Engineer: The binder covers a mostly helical surface, a hydrophobic stripe edged with charges, on an AraC family transcriptional regulator from Paenibacillus.

The target sequence is: FSGASSWLAEVRRLHGRIELETRHRVRIGEWPEPIAAAVRLIVEQADSQLSVAEAAHEVGLSRSHFSTLFKRVVGESFVAFTCRTKLGIASELLAASKLTVQDIADRVGMPDAKYFSKWFKRCTGQTPSHYRTERRMTDAR

The starting minibinder, three helices in 83 residues, is: SAEEREAIRRARRRFLDALRRFRARMRGEGKDVRIPFERIERLLEEMAEIATDPERFERERERYERSRGDLAGIVDELIALAR

Modelled complex:
Amino acid sequence: FSGASSWLAEVRRLHGRIELETRHRVRIGEWPEPIAAAVRLIVEQADSQLSVAEAAHEVGLSRSHFSTLFKRVVGESFVAFTCRTKLGIASELLAASKLTVQDIADRVGMPDAKYFSKWFKRCTGQTPSHYRTERRMTDAR
Amino acid sequence: SAEEREAIRRARRRFLDALRRFRARMRGEGKDVRIPFERIERLLEEMAEIATDPERFERERERYERSRGDLAGIVDELIALAR
Repeated sequence: FSGASSWLAEVRRLHGRIELETRHRVRIGEWPEPIAAAVRLIVEQADSQLSVAEAAHEVGLSRSHFSTLFKRVVGESFVAFTCRTKLGIASELLAASKLTVQDIADRVGMPDAKYFSKWFKRCTGQTPSHYRTERRMTDAR
Repeated sequence: SAEEREAIRRARRRFLDALRRFRARMRGEGKDVRIPFERIERLLEEMAEIATDPERFERERERYERSRGDLAGIVDELIALAR
């Protein structure tokens, strides 16, 4: 893979981390440390299939306790929050890069481009290709 | 290539804008976060110069990775301040 691709991947990763913190700034600062740590793991491991069981283990809680606490504190389930986070990352990559749909699927931990495309359309109402075209035309202005 | 350089320019702009939005959010919450924009921009440019030249990317891989780590470290520090 090329150096330019490496640069783009890293800068977009860091962009996603900052943007996530901006969107959740007030909530994260007020959350119990295990929940704040779990949110950081979601962002750092966005390219993997981080399970609720794995996240609970990493922060030292049982799966049941973690799930209940996360939903109570964050206001939505771990799975829902993770999906929303991945959607934000995917949307930015579609708008700001030439990465293929498969590359983006890999970067948000989806099994393949077909699964990613169906998921993305379900969440946004648009195919990845259509979303990219509209965003690039808008951003070029 | 011209397409690669345009993609880099756009990604750079969006990252810097995200940092500005982060700072604005923090200031709205009463936190005066100082972001080292000049250092960040130098790291981004240095990395891009190495990354877009295949010969330099092979020859200067260790320097590229060190700059990448420095940039990530700055972001880690900013995120820690937000807590």

Analyst: Every structure and effect here comes from a computed prediction of the interface, with nothing measured. Each trial changes the template, meaning the best binder so far.

Engineer: Start with I79R/A82L, in helix 3. I79 rests on target R17, and A82 on target E21 and R25. How does the variant rank?

Analyst: Below the template in predicted binding. R79 pairs with target E21 but sits near the target's positive R17, while L82 loses a backbone hydrogen bond to target R25. Either could be the cost.

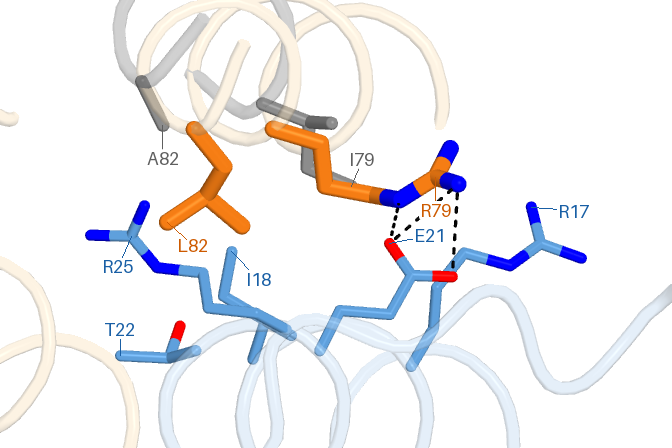
I79R/A82L near target R17, E21 and R25, with old side chains gray, new ones orange and target residues blue. The close-ups each come from a single predicted structure, whose polar contacts are dashed; the text counts only contacts that most of the models share.

Engineer: In F57L/V75P, F57 touches target G3, and V75 target L14 and I18. Is affinity gained or lost?

Analyst: Predicted affinity falls sharply, and no reliable complex emerges. Proline probably distorts helix 3, though F57L may contribute.

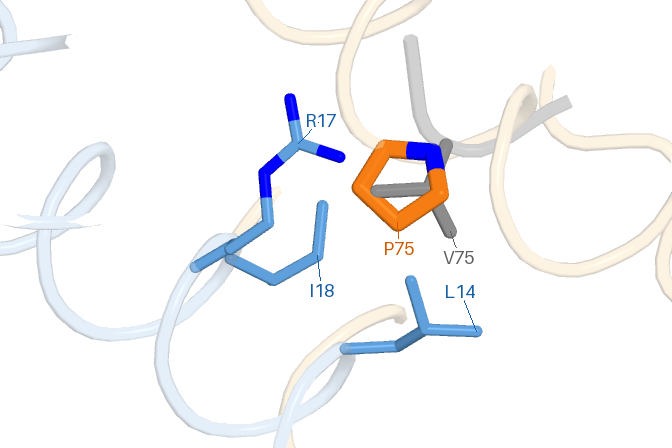
V75P overlaid on the template's pose, near target L14, R17 and I18.

Engineer: Suppose someone swaps in A18I/L19N/A82L. A18 meets target H15, L19 target I18, and A82 target E21 and R25. An upgrade?

Analyst: No, a large predicted downgrade, with no dependable placement. I suspect polar asparagine suits the hydrophobic stripe poorly, but its effect isn't isolated.

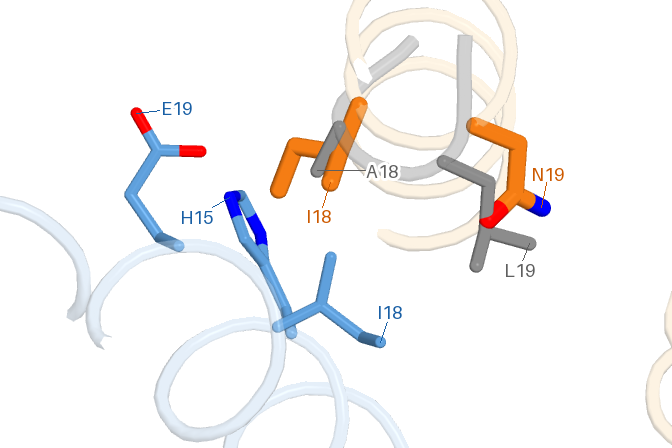
A18I and L19N overlaid on the template's pose, near target H15, I18 and E19.

Engineer: Is L44I/Y64V/R83Q worth pursuing? L44 and Y64 both hydrogen-bond with target W7, L44 also leans on it, and R83 has no steady partner.

Analyst: Yes, it is predicted to bind better and becomes the template. I44 keeps its contacts with target W7, while V64 and Q83 make no lasting contact. Elsewhere, binder D17 gains a salt bridge to target R107, and binder R21 reaches target L93. The binder may settle differently, but no single change can take the credit.

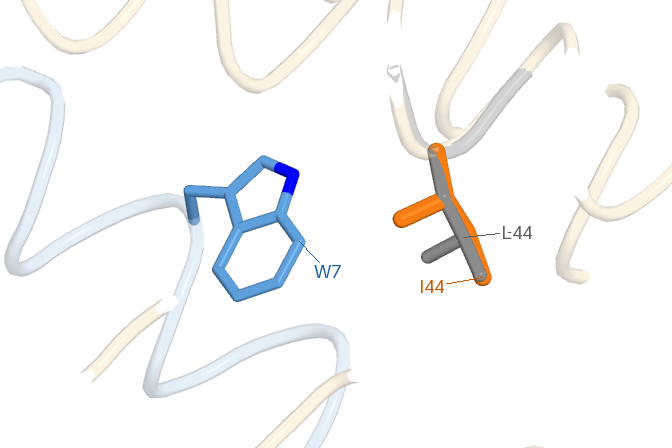
L44I beside target W7.

Engineer: Would R68K/L78V disrupt binding? R68 forms a salt bridge with target E10, and L78 grazes target I18.

Analyst: Yes, severely, in the prediction. K68 hydrogen-bonds to target S6 but loses the bridge, V78 brushes target T22, and binder F22 leaves target I18. Lysine may lack the reach of arginine's broad charged tip.

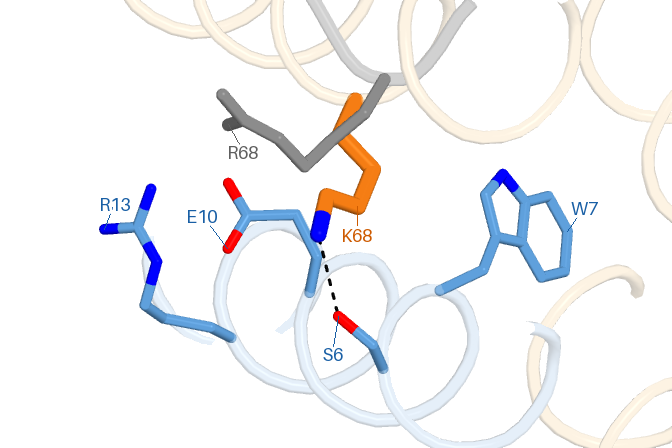
R68K among target S6, W7, E10 and R13.

Engineer: Where does F22G/D76N rank? F22 covers target I18 and T22, and D76 pairs with target R17.

Analyst: Far below the template, as modelled. G22 has no steady contact, and N76 holds target R17 by only a hydrogen bond. Losing the ring and the charge could each hurt.

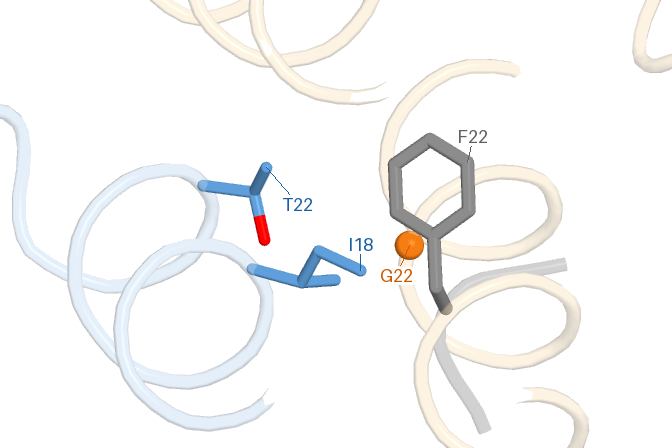
F22G beside target I18 and T22.

Engineer: Take R14E/I44L/I79V. R14 pairs with target E44 and D47, I44 contacts target W7, and I79 lies against target R17 and E21. Does affinity rise or fall?

Analyst: It is expected to fall steeply, with no trustworthy pose. E14 would face acidic target residues, making repulsion the likeliest cause.

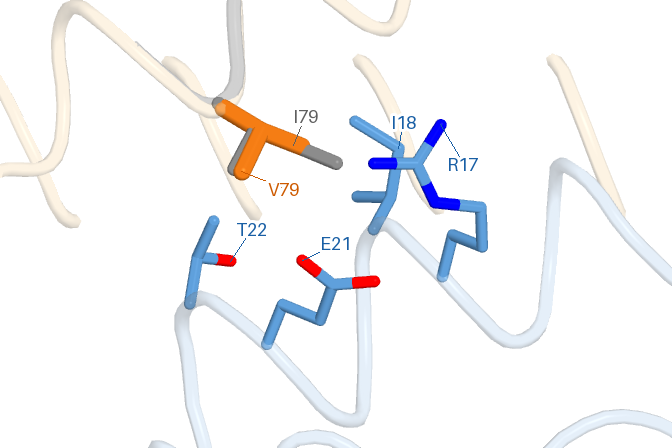
I79V overlaid on the template's pose, near target R17, I18, E21 and T22.

Engineer: Would E29T/I44L/A51I be an upgrade? E29 pairs with target R25, I44 touches target W7, and A51 sits on target G3, hydrogen-bonding backbone to backbone with target A4.

Analyst: No, a major computed downgrade, leaving the binding mode uncertain. Isoleucine may be too bulky where the backbones meet, and T29 cannot form a salt bridge.

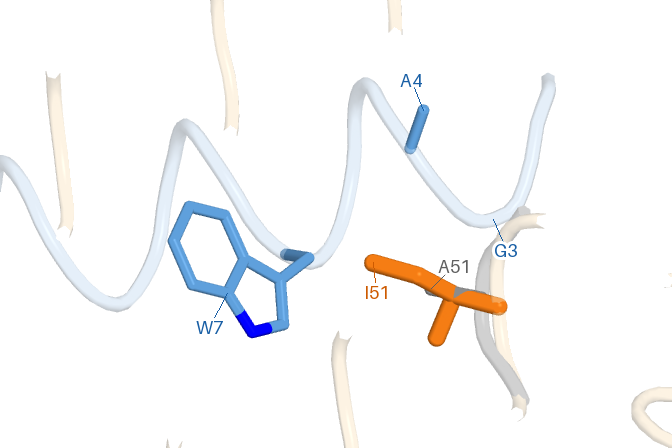
A51I overlaid on the template's pose, near target G3, A4 and W7.

Engineer: Is L19Q/V75I worth following up? L19 and V75 both touch target I18, and V75 also meets target L14.

Analyst: No, predicted binding is much worse, with no convincing complex. Glutamine may be too polar for that patch, or isoleucine may crowd it.

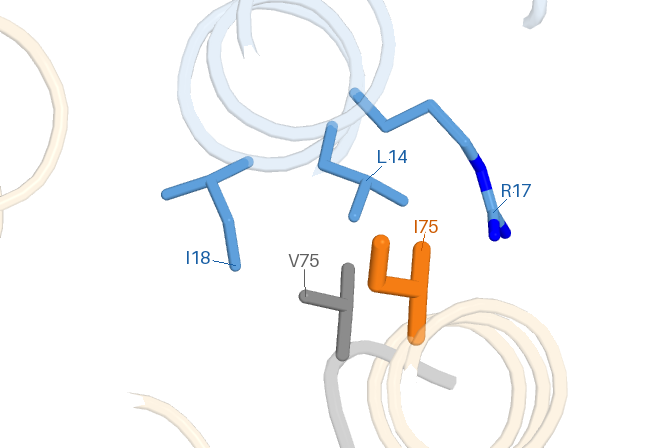
V75I overlaid on the template's pose, near target L14, R17 and I18.

Engineer: Does A7Y/M47S/I79Y disturb binding? A7 skims target L8, M47 rests on target W7, and I79 on target R17 and E21.

Analyst: Yes, modelled binding suffers badly. Yet Y7 lies against target L8, S47 still meets target W7, and Y79 adds target T22. The contacts don't explain the loss.

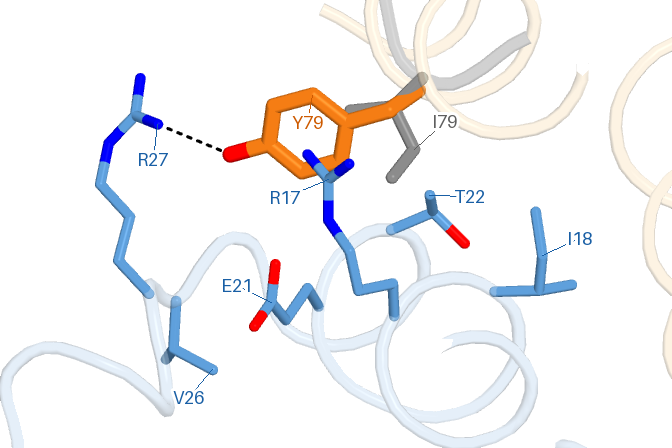
I79Y among target R17, I18, E21 and T22.

Engineer: How should M47V/I79V be ranked? Again, M47 touches target W7, and I79 target R17 and E21.

Analyst: Above the template in predicted binding, so both changes carry forward. V47 stays on target W7, V79 shifts to target E21 and T22, and binder R14 gains a hydrogen bond to the backbone of target V43. Compact hydrophobic side chains may seat the helices better, though the two effects can't be separated. This also suggests I79V isn't the main problem in R14E/I44L/I79V.

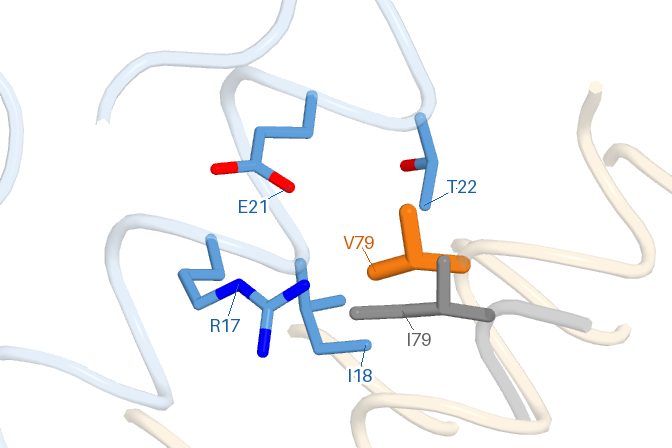
I79V among target R17, I18, E21 and T22.

Engineer: Does F22Q/V47Y/R68W gain or lose affinity? F22 now touches target T22, V47 target W7, and R68 target S6, W7 and E10.

Analyst: It loses a great deal of predicted affinity. Q22 and Y47 keep their partners, but W68 spreads toward target V11 and L14 without the salt bridge to target E10, and binder L19 leaves target I18. As with R68K, the missing bridge is a plausible cause.

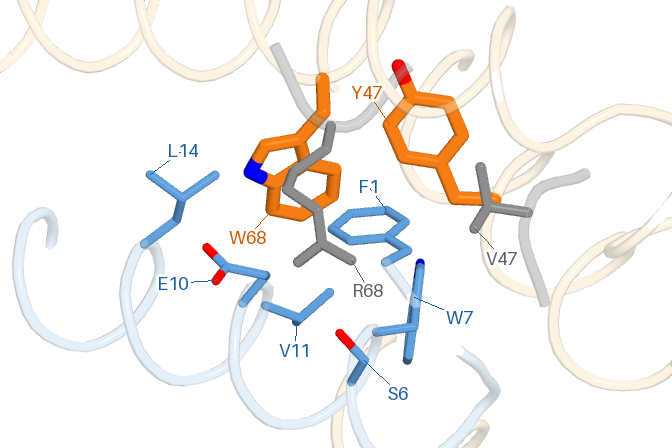
R68W and V47Y near target W7, E10, V11 and L14.

Engineer: Suppose R12K/S67A goes in. Binder R12 only grazes target V11, and S67 has no stable contact. Is that an upgrade?

Analyst: No, a large predicted downgrade. K12 still grazes target V11, and A67 brushes target W7. Binder A7 loses target L8, and binder R14 its bond to target V43, but such small shifts hardly explain the drop.

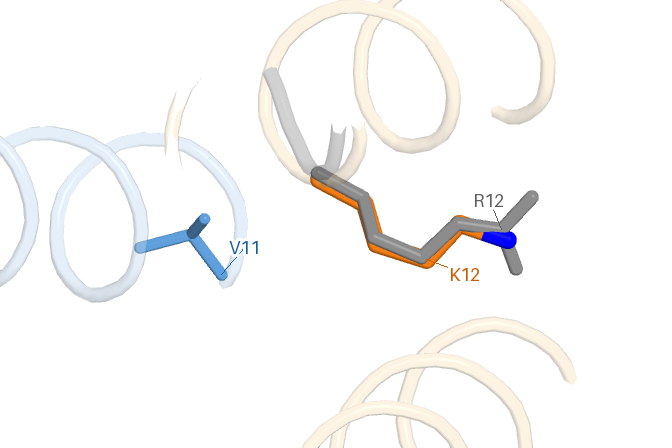
R12K beside target V11.

Engineer: Is F15H/L71G/D76N worth pursuing? F15 covers target V11, L14 and H15, L71 meets target W7 and L14, and D76 pairs with target R17.

Analyst: No, it is expected to bind far worse, and its placement is unreliable. Stripping hydrophobic cover from around target L14 probably hurts, as may the lost charge.

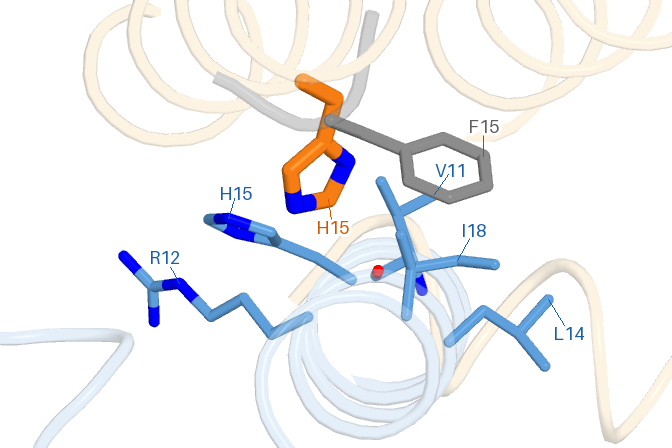
F15H overlaid on the template's pose, near target V11, L14 and H15.

Engineer: Would E4F/R21F/A51L disrupt binding? E4 hydrogen-bonds to target S2, R21 pairs with target E19 and E92, and A51 nestles against target G3 and A4.

Analyst: Yes, the predicted disruption is large. F4 lies on target A4 and L8, F21 on target E92 and L93, and L51 on target A4 and W7. That packing apparently can't replace the lost salt bridges and hydrogen bonds.

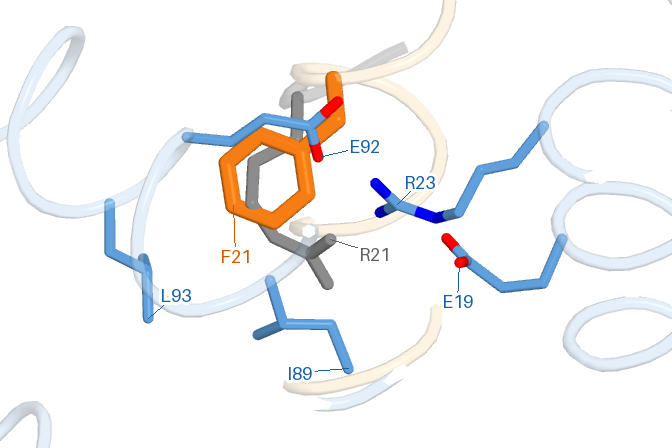
R21F among target E19, R23, E92 and L93.

Engineer: Where does F57N/L71M rank? F57 rests on target G3, and L71 on target W7 and L14.

Analyst: Far below the template in computed binding. N57 scarcely reaches target G3, and M71 keeps target L14 but loses target W7. Looser packing at either position could be responsible.

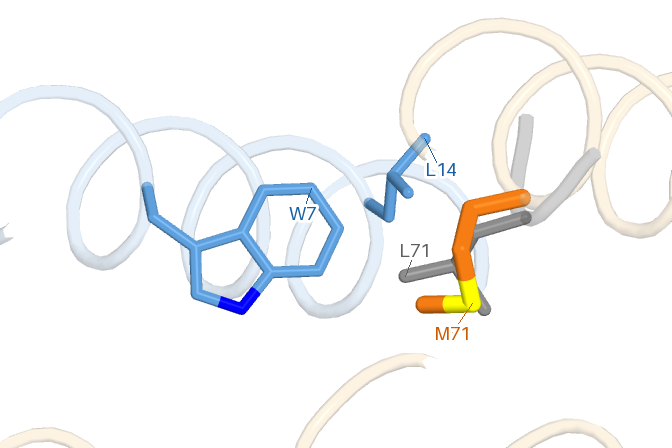
L71M beside target W7 and L14.

Engineer: Which design is best overall?

Analyst: The one carrying L44I/M47V/Y64V/I79V/R83Q. It is predicted to bind far better than the start, with a confidently modelled interface.

Its sequence is: SAEEREAIRRARRRFLDALRRFRARMRGEGKDVRIPFERIERLIEEVAEIATDPERFERERERVERSRGDLAGIVDELVALAQ

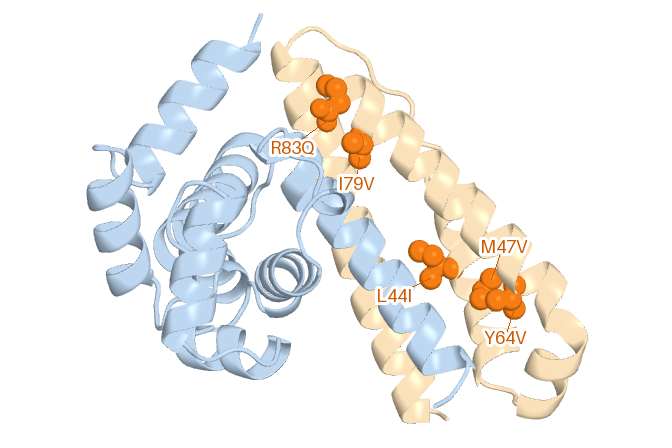
The final complex, target pale blue and binder pale orange, with side chains that differ from the start as orange spheres.

Engineer: What does this target want from a binder?

Analyst: The changes come in groups, so advice on single positions is inference. The predictions favor hydrophobic cover over target W7, V11, L14 and I18, supplied by binder F15, L19, I44, V47, L71 and V75. Binder F22 and a compact V79 extend that cover to target T22, while binder F57 and a small A51 fit against target G3.

Around the stripe, they favor complementary charges: binder R14 with target D47, binder R21 with target E19 and E92, binder R68 with target E10, and binder D76 with target R17. They disfavor removing or reversing those charges, polar residues or glycine on the stripe, proline within helix 3, and extra bulk at binder positions 51 and 79.